The target was a plant autophagy-related protein, with this sequence: MAKTSFKLQHPLERRQAEASRIREKYPDRIPVIVEKAERSDIPDIDKKKYLVPADLTVGQFVYVVRKRIKLSAEKAIFVFINNTLPPTAALMSAIYEENKDQDGFLYMTYSGENTFGSH

Its site combined a hydrophobic patch beside an exposed strand with a neighbouring helix rich in basic residues. The binder was an antibody Fv, which started as: VH: QITLKESGPTLVKPTQTLTLTCTFSGFSLSTSMIAGSWIRQPPGKALEWLASIFDEDMKSYNPSLKSRLTVTKDTSKNQVVLTMTNMDPVDTATYYCAREDKSYLYYWGQGTLVTVSS VL: DIQMTQSPSSLSTSVGDRVTITCRASQDWDIEFAWYQQKPGKAPKLLIYDDTKLQSGVASRFSGSGSGTDFTFTISSLQPEDVATYFCQQDDNFILTFGQGTKLEIK

A model of the two together, with the target as the first chain:
Amino acid sequence: MAKTSFKLQHPLERRQAEASRIREKYPDRIPVIVEKAERSDIPDIDKKKYLVPADLTVGQFVYVVRKRIKLSAEKAIFVFINNTLPPTAALMSAIYEENKDQDGFLYMTYSGENTFGSH
Amino acid sequence: QITLKESGPTLVKPTQTLTLTCTFSGFSLSTSMIAGSWIRQPPGKALEWLASIFDEDMKSYNPSLKSRLTVTKDTSKNQVVLTMTNMDPVDTATYYCAREDKSYLYYWGQGTLVTVSS
Amino acid sequence: DIQMTQSPSSLSTSVGDRVTITCRASQDWDIEFAWYQQKPGKAPKLLIYDDTKLQSGVASRFSGSGSGTDFTFTISSLQPEDVATYFCQQDDNFILTFGQGTKLEIK
């Protein structure tokens, strides 16, 4: 199966241009790419690009992801940035400034397991 | 039989604070992924979302009205409360509460008309 | 911030006709659409959720479609009971936005 990750589908120059343009147009929003961990059994997400309010907390954004994938209430979800579970009380703006990619996007990966990576 | 009922004043003077209560029946507000939401509609005009409150007191507000709105939840009474400050005649509308079930507003109350007038 | 433009604002047509109502969002990231029907004096009723999914108990003549910023609501064959105002709605990271509404009448 071909990889469908955002970085594989879009050249660096286009990603940089898009992030720069969207940050200029919506300065109170954070450009986030949300992708499923490669081998997790959690439902897929159909839209990867998110314009996240800068004053949202990580915990609030995890809830956005739960809603988007229609995850049932009893199922766990874990969201990783740079292979690390971020503090849920942290602001997305603070996470962005510390962890943004060279292309200007913040990359987040979700999983049903609390260990990032393949099974 | 899920029902929602709005209660509160039907007449408010300009500058006063409006407080509306939504009472939920047929399910518990402690249920995960369920939000209580408030929407208003001026007579003959479009629907305008005001606020939502989810499990664990996670809240969202209409950005253009955020400074005037507070939403709270009392799970022991199965109620959601909206407070809107500095009311003005342009805020005259029917105020609905609704239940957001995962993503969308599946259940609505009958609405209550609030008139803002001196 | 995020804007919704719904058109037309009103529409008058005949029983049996195909009805099309459109909504356009101001950006195409993370957009989910729903469509509501509101009869006079009543609360809105959800018809279409998650862009294209028909709510339980809703007649099959109603459908939703679209991609990017442009979303379409269709009644394949208008019935007398479909006289109502129709609203689109998007969910943007817990911020909900409604279109202006389309008043549908039968001639």

All structures and effects described here were predicted by a structural model and were not verified by experiment. HC and LC mark the antibody's heavy and light chain residues, numbered sequentially along each chain, and residues without a prefix belong to the target.

At the start, LC W29 lay among E18, I22, P31, K49, Y50, L51 and F105. HC M33, HC F54, HC M58 and LC F94 gathered around Y63 on the helix, while HC E100 and LC D91 formed salt bridges with K67.

Round 1 tested LC D30→G, and predicted affinity improved over the start. The aspartate had rested against Y50 and made a backbone-to-backbone hydrogen bond with K49. Glycine kept only the hydrogen bond, and its flexibility may have eased that pairing with the strand. This variant became the working design.

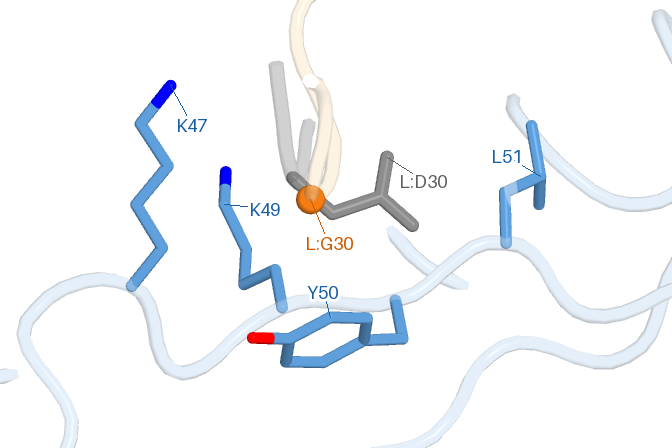
LC D30→G is shown with the old side chain in gray, the new residue in orange, and the target's K47, K49, Y50 and L51 in blue. Throughout, dashed lines are the polar contacts of just the one model drawn; the text follows the consensus of the predictions, so the two can differ.

The LC I31→Y variant of round 2 was predicted to bind worse and was dropped. The position kept its backbone hydrogen bond to K47 and added one to R68. However, the HC E100 salt bridge to K67 and a hydrogen bond from the LC S26 backbone to Y26 disappeared, suggesting that the larger ring disturbed the wider fit.

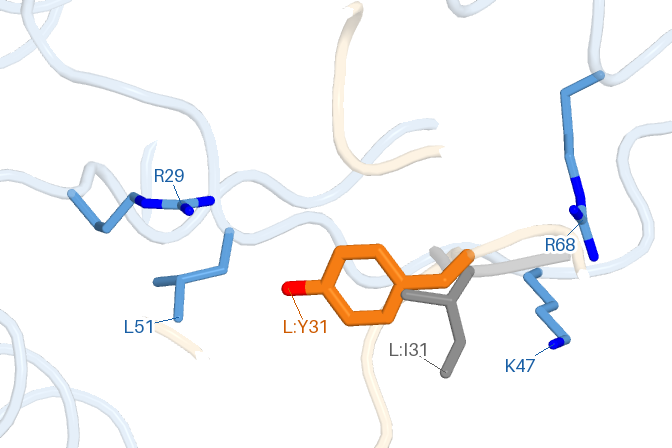
LC I31→Y is shown with R29, K47, L51 and R68.

With HC S32→R in round 3, affinity was expected to stay about level. Serine had only grazed A73, whereas arginine lay against it and hydrogen-bonded to its backbone. The new positive charge also sat near R66, which may have cancelled the benefit. The working design kept serine.

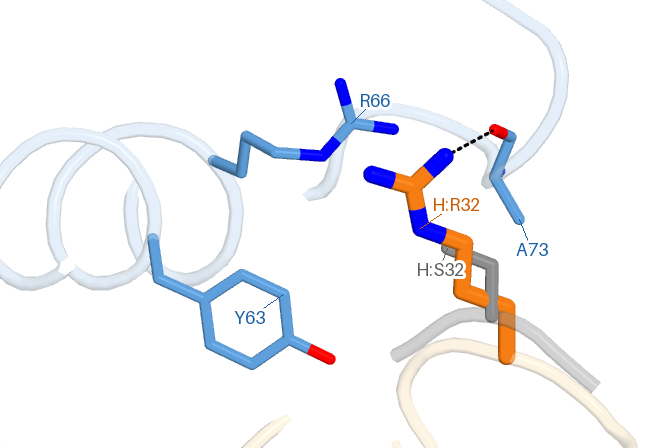
HC S32→R is shown with Y63, R66 and A73.

In round 4, HC M58→F appeared detrimental to modelled binding and was set aside. Both side chains touched Q60 and Y63, so the local contacts did not explain the decline. The rigid ring may have shifted its neighbours, since the changes elsewhere included loss of the HC E100 bridge to K67 and an approach of LC K53 to the like-charged K70.

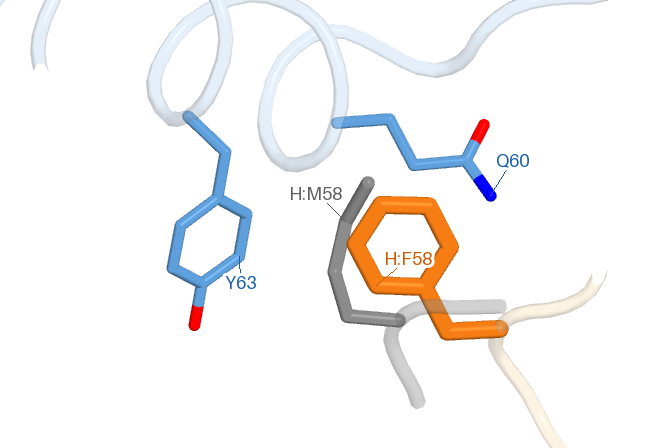
HC M58→F is shown with Q60 and Y63.

According to the structural model, LC F94→L in round 5 increased binding, and it joined the working design. Phenylalanine had contacted Y63, V64 and K67. Leucine held on to V64 and K67 and exchanged Y63 for Q60. A smaller aliphatic side chain probably fitted this stretch of helix more comfortably.

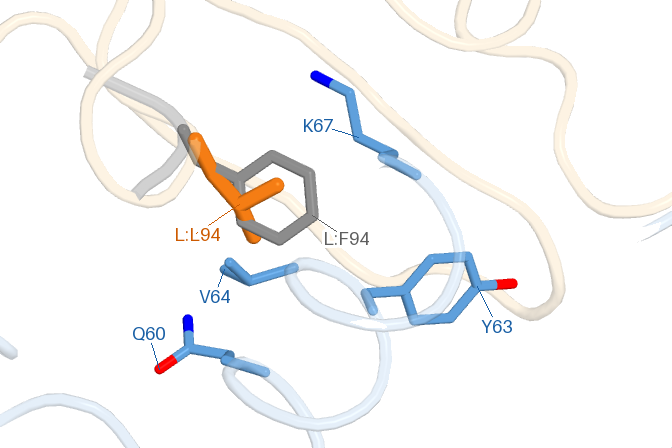
LC F94→L is shown with Q60, Y63, V64 and K67.

For LC I31→D in round 6, the bottom line was poorer predicted binding. In the working design, the isoleucine's backbone hydrogen-bonded to both K47 and R68. Aspartate traded those bonds for a salt bridge with R68, and HC E100 parted from K67. The new charge pair apparently could not repay these losses, and isoleucine stayed.

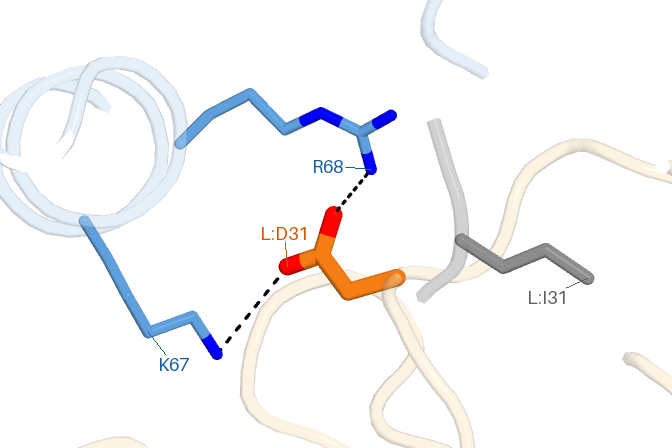
LC I31→D is shown with K67 and R68.

Round 7 combined HC D57→G with LC E32→V, and computed affinity improved over the working design. HC position 57 had no lasting target contact before or after. LC E32 had formed salt bridges with R68 and K70; valine gave these up, stayed against R68 and also reached K47, plausibly along their aliphatic stems. Elsewhere, HC K102 gained contact with K67 and a hydrogen bond to the I69 backbone. Both replacements were carried forward, though neither could be credited alone.

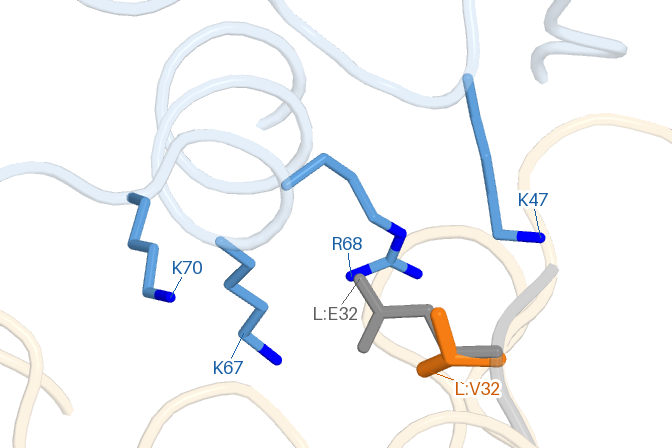
LC E32→V is shown with K47, K67, R68 and K70.

The round 8 variant, LC N93→I with LC L94→Q, was predicted to bind worse and was dropped. Isoleucine added contacts with Y50 and V64 but could not make the asparagine's hydrogen bond to the L51 backbone. Glutamine retained V64 while losing Q60 and K67, and the HC E100 salt bridge also broke. Either replacement could have been responsible.

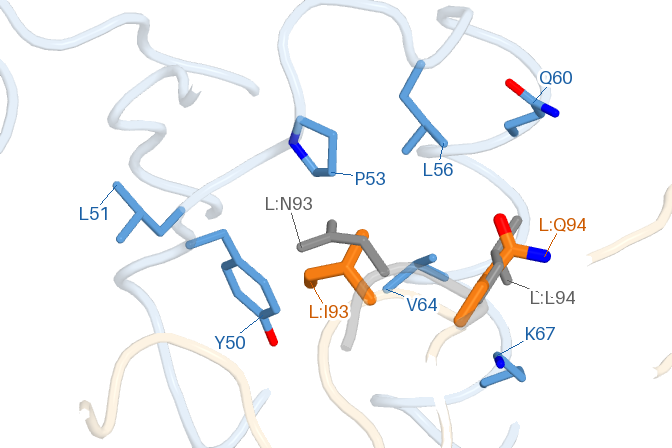
LC N93→I and LC L94→Q are shown with Y50, L51, P53, Q60, V64 and K67.

With HC S32→D in round 9, affinity was expected to stay put. The serine by then hydrogen-bonded to the A73 backbone, and aspartate swapped that bond for a salt bridge with R66. The exchange seemed roughly even and was not adopted.

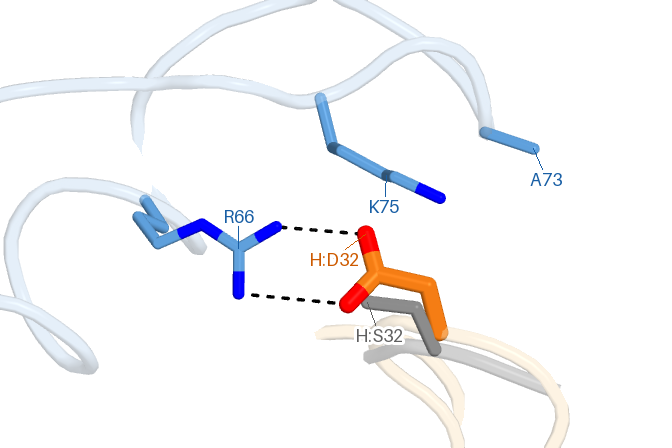
HC S32→D is shown with R66, A73 and K75.

In round 10, LC L94→Y appeared harmful to predicted binding. Tyrosine spread across L56, Q60, Y63 and V64 and hydrogen-bonded to the Q60 backbone, but lost the leucine's contact with K67. The links from HC E100 to K67 and from HC S32 to A73 went too. As with phenylalanine, an aromatic ring may have been too bulky here, and leucine remained.

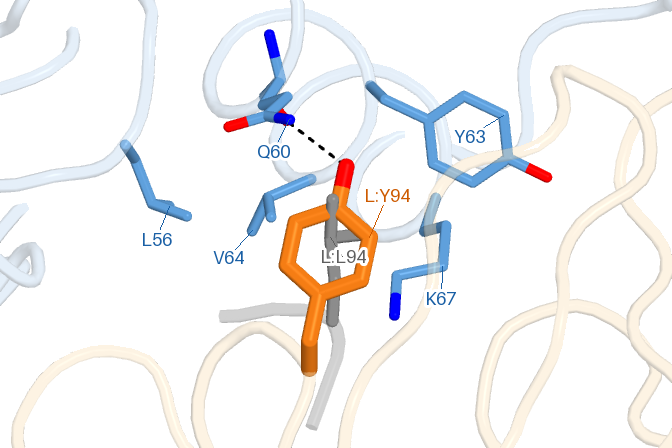
LC L94→Y is shown with L56, Q60, Y63, V64 and K67.

According to the model, HC S32→W with LC L94→S in round 11 left binding about the same, and neither was kept. Tryptophan lay against R66 and A73 in place of the hydrogen bond to A73. LC S94 exchanged the leucine's nonpolar contacts for a hydrogen bond to K67, which lost its bridge to HC E100. A gain at one position might have masked a loss at the other, or both might have been neutral.

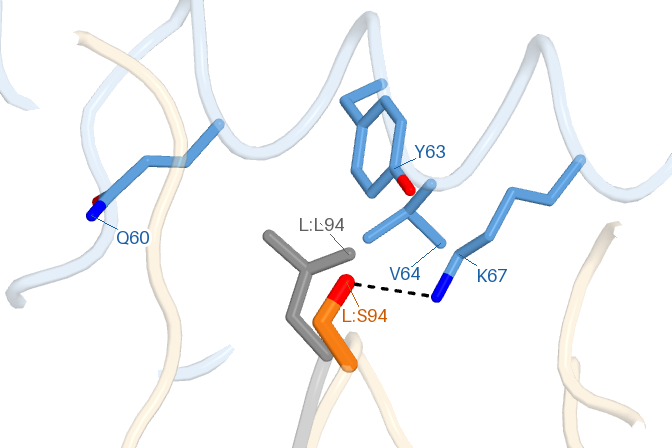
LC L94→S is shown with Q60, Y63, V64 and K67.

For HC F54→W in round 12, the upshot was essentially unchanged predicted binding. Tryptophan touched Y63 and K67 just as phenylalanine had, suggesting that either ring could cover this surface. The working design retained phenylalanine.

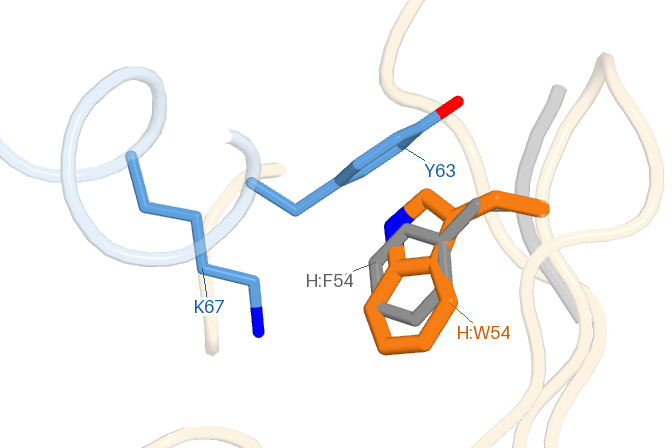
HC F54→W is shown with Y63 and K67.

Round 13 tested HC S32→G, and computed affinity showed no real departure from the working design. Glycine lost the hydrogen bond to A73 and only brushed Y63, while HC M33 picked up contact with A73. That hydrogen bond therefore seemed dispensable, although the replacement was not taken forward.

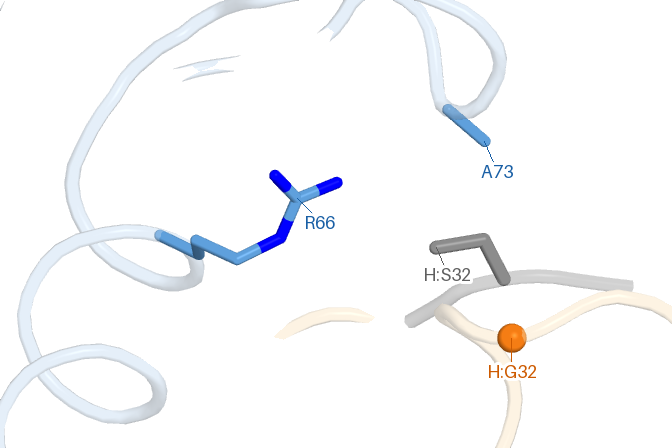
HC S32→G is shown with R66 and A73.

The round 14 variant, HC F54→L with LC D91→H, was predicted to bind far worse and was dropped. Leucine kept Y63 but no longer reached K67. Histidine made no stable target contact, forfeiting the aspartate's salt bridge with K67 and backbone hydrogen bond to R68. HC K102 also let go of K67 and I69. Stripping partners from K67 was a likely cause, but the shares of the two replacements could not be separated.

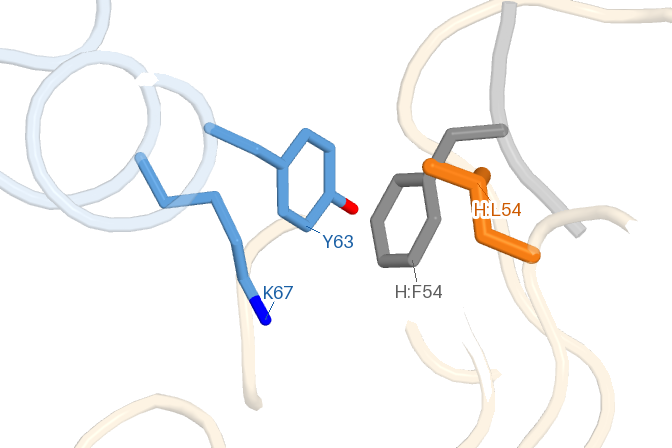
HC F54→L is shown with Y63 and K67.

The best design overall was the one from round 7, carrying HC D57→G, LC D30→G, LC E32→V and LC F94→L. It had a confidently modelled interface and was predicted to bind far better than the start. Its sequence was: VH: QITLKESGPTLVKPTQTLTLTCTFSGFSLSTSMIAGSWIRQPPGKALEWLASIFDEGMKSYNPSLKSRLTVTKDTSKNQVVLTMTNMDPVDTATYYCAREDKSYLYYWGQGTLVTVSS VL: DIQMTQSPSSLSTSVGDRVTITCRASQDWGIVFAWYQQKPGKAPKLLIYDDTKLQSGVASRFSGSGSGTDFTFTISSLQPEDVATYFCQQDDNLILTFGQGTKLEIK

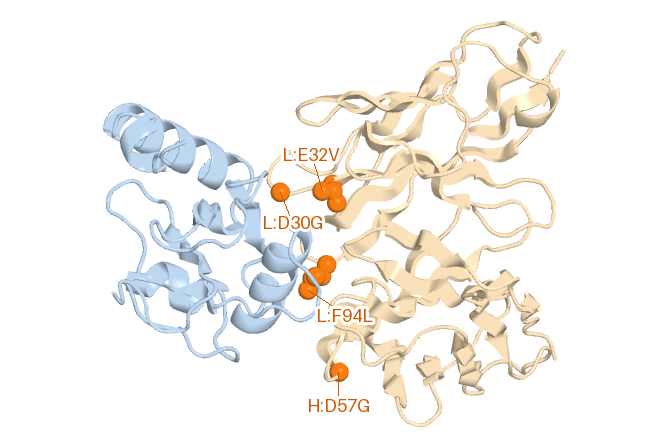
The whole final complex is shown with the target in pale blue, the binder in pale orange and the side chains that differ from the start as orange spheres.

Along the strand, the predictions favored glycine over aspartate at LC 30, with its backbone paired to K49. The best design also kept LC N93 hydrogen-bonded to L51, the large aromatic LC W29 in the hydrophobic patch, and the acids LC D51 and LC D92 opposite K47 and R29, although those last three positions were never varied.

On the helix, the predictions favored surrounding K67 with the acids HC E100 and LC D91 and an aromatic ring at HC 54. They preferred aliphatic side chains nearby: isoleucine at LC 31, methionine at HC 58, leucine at LC 94, and valine at LC 32 when paired with glycine at HC 57. HC 32 tolerated small, acidic and basic residues alike. The changes to avoid were aromatic rings at LC 31, LC 94 and HC 58, aspartate at LC 31, LC N93→I together with LC L94→Q, and above all the joint loss of HC F54 and LC D91 beside K67.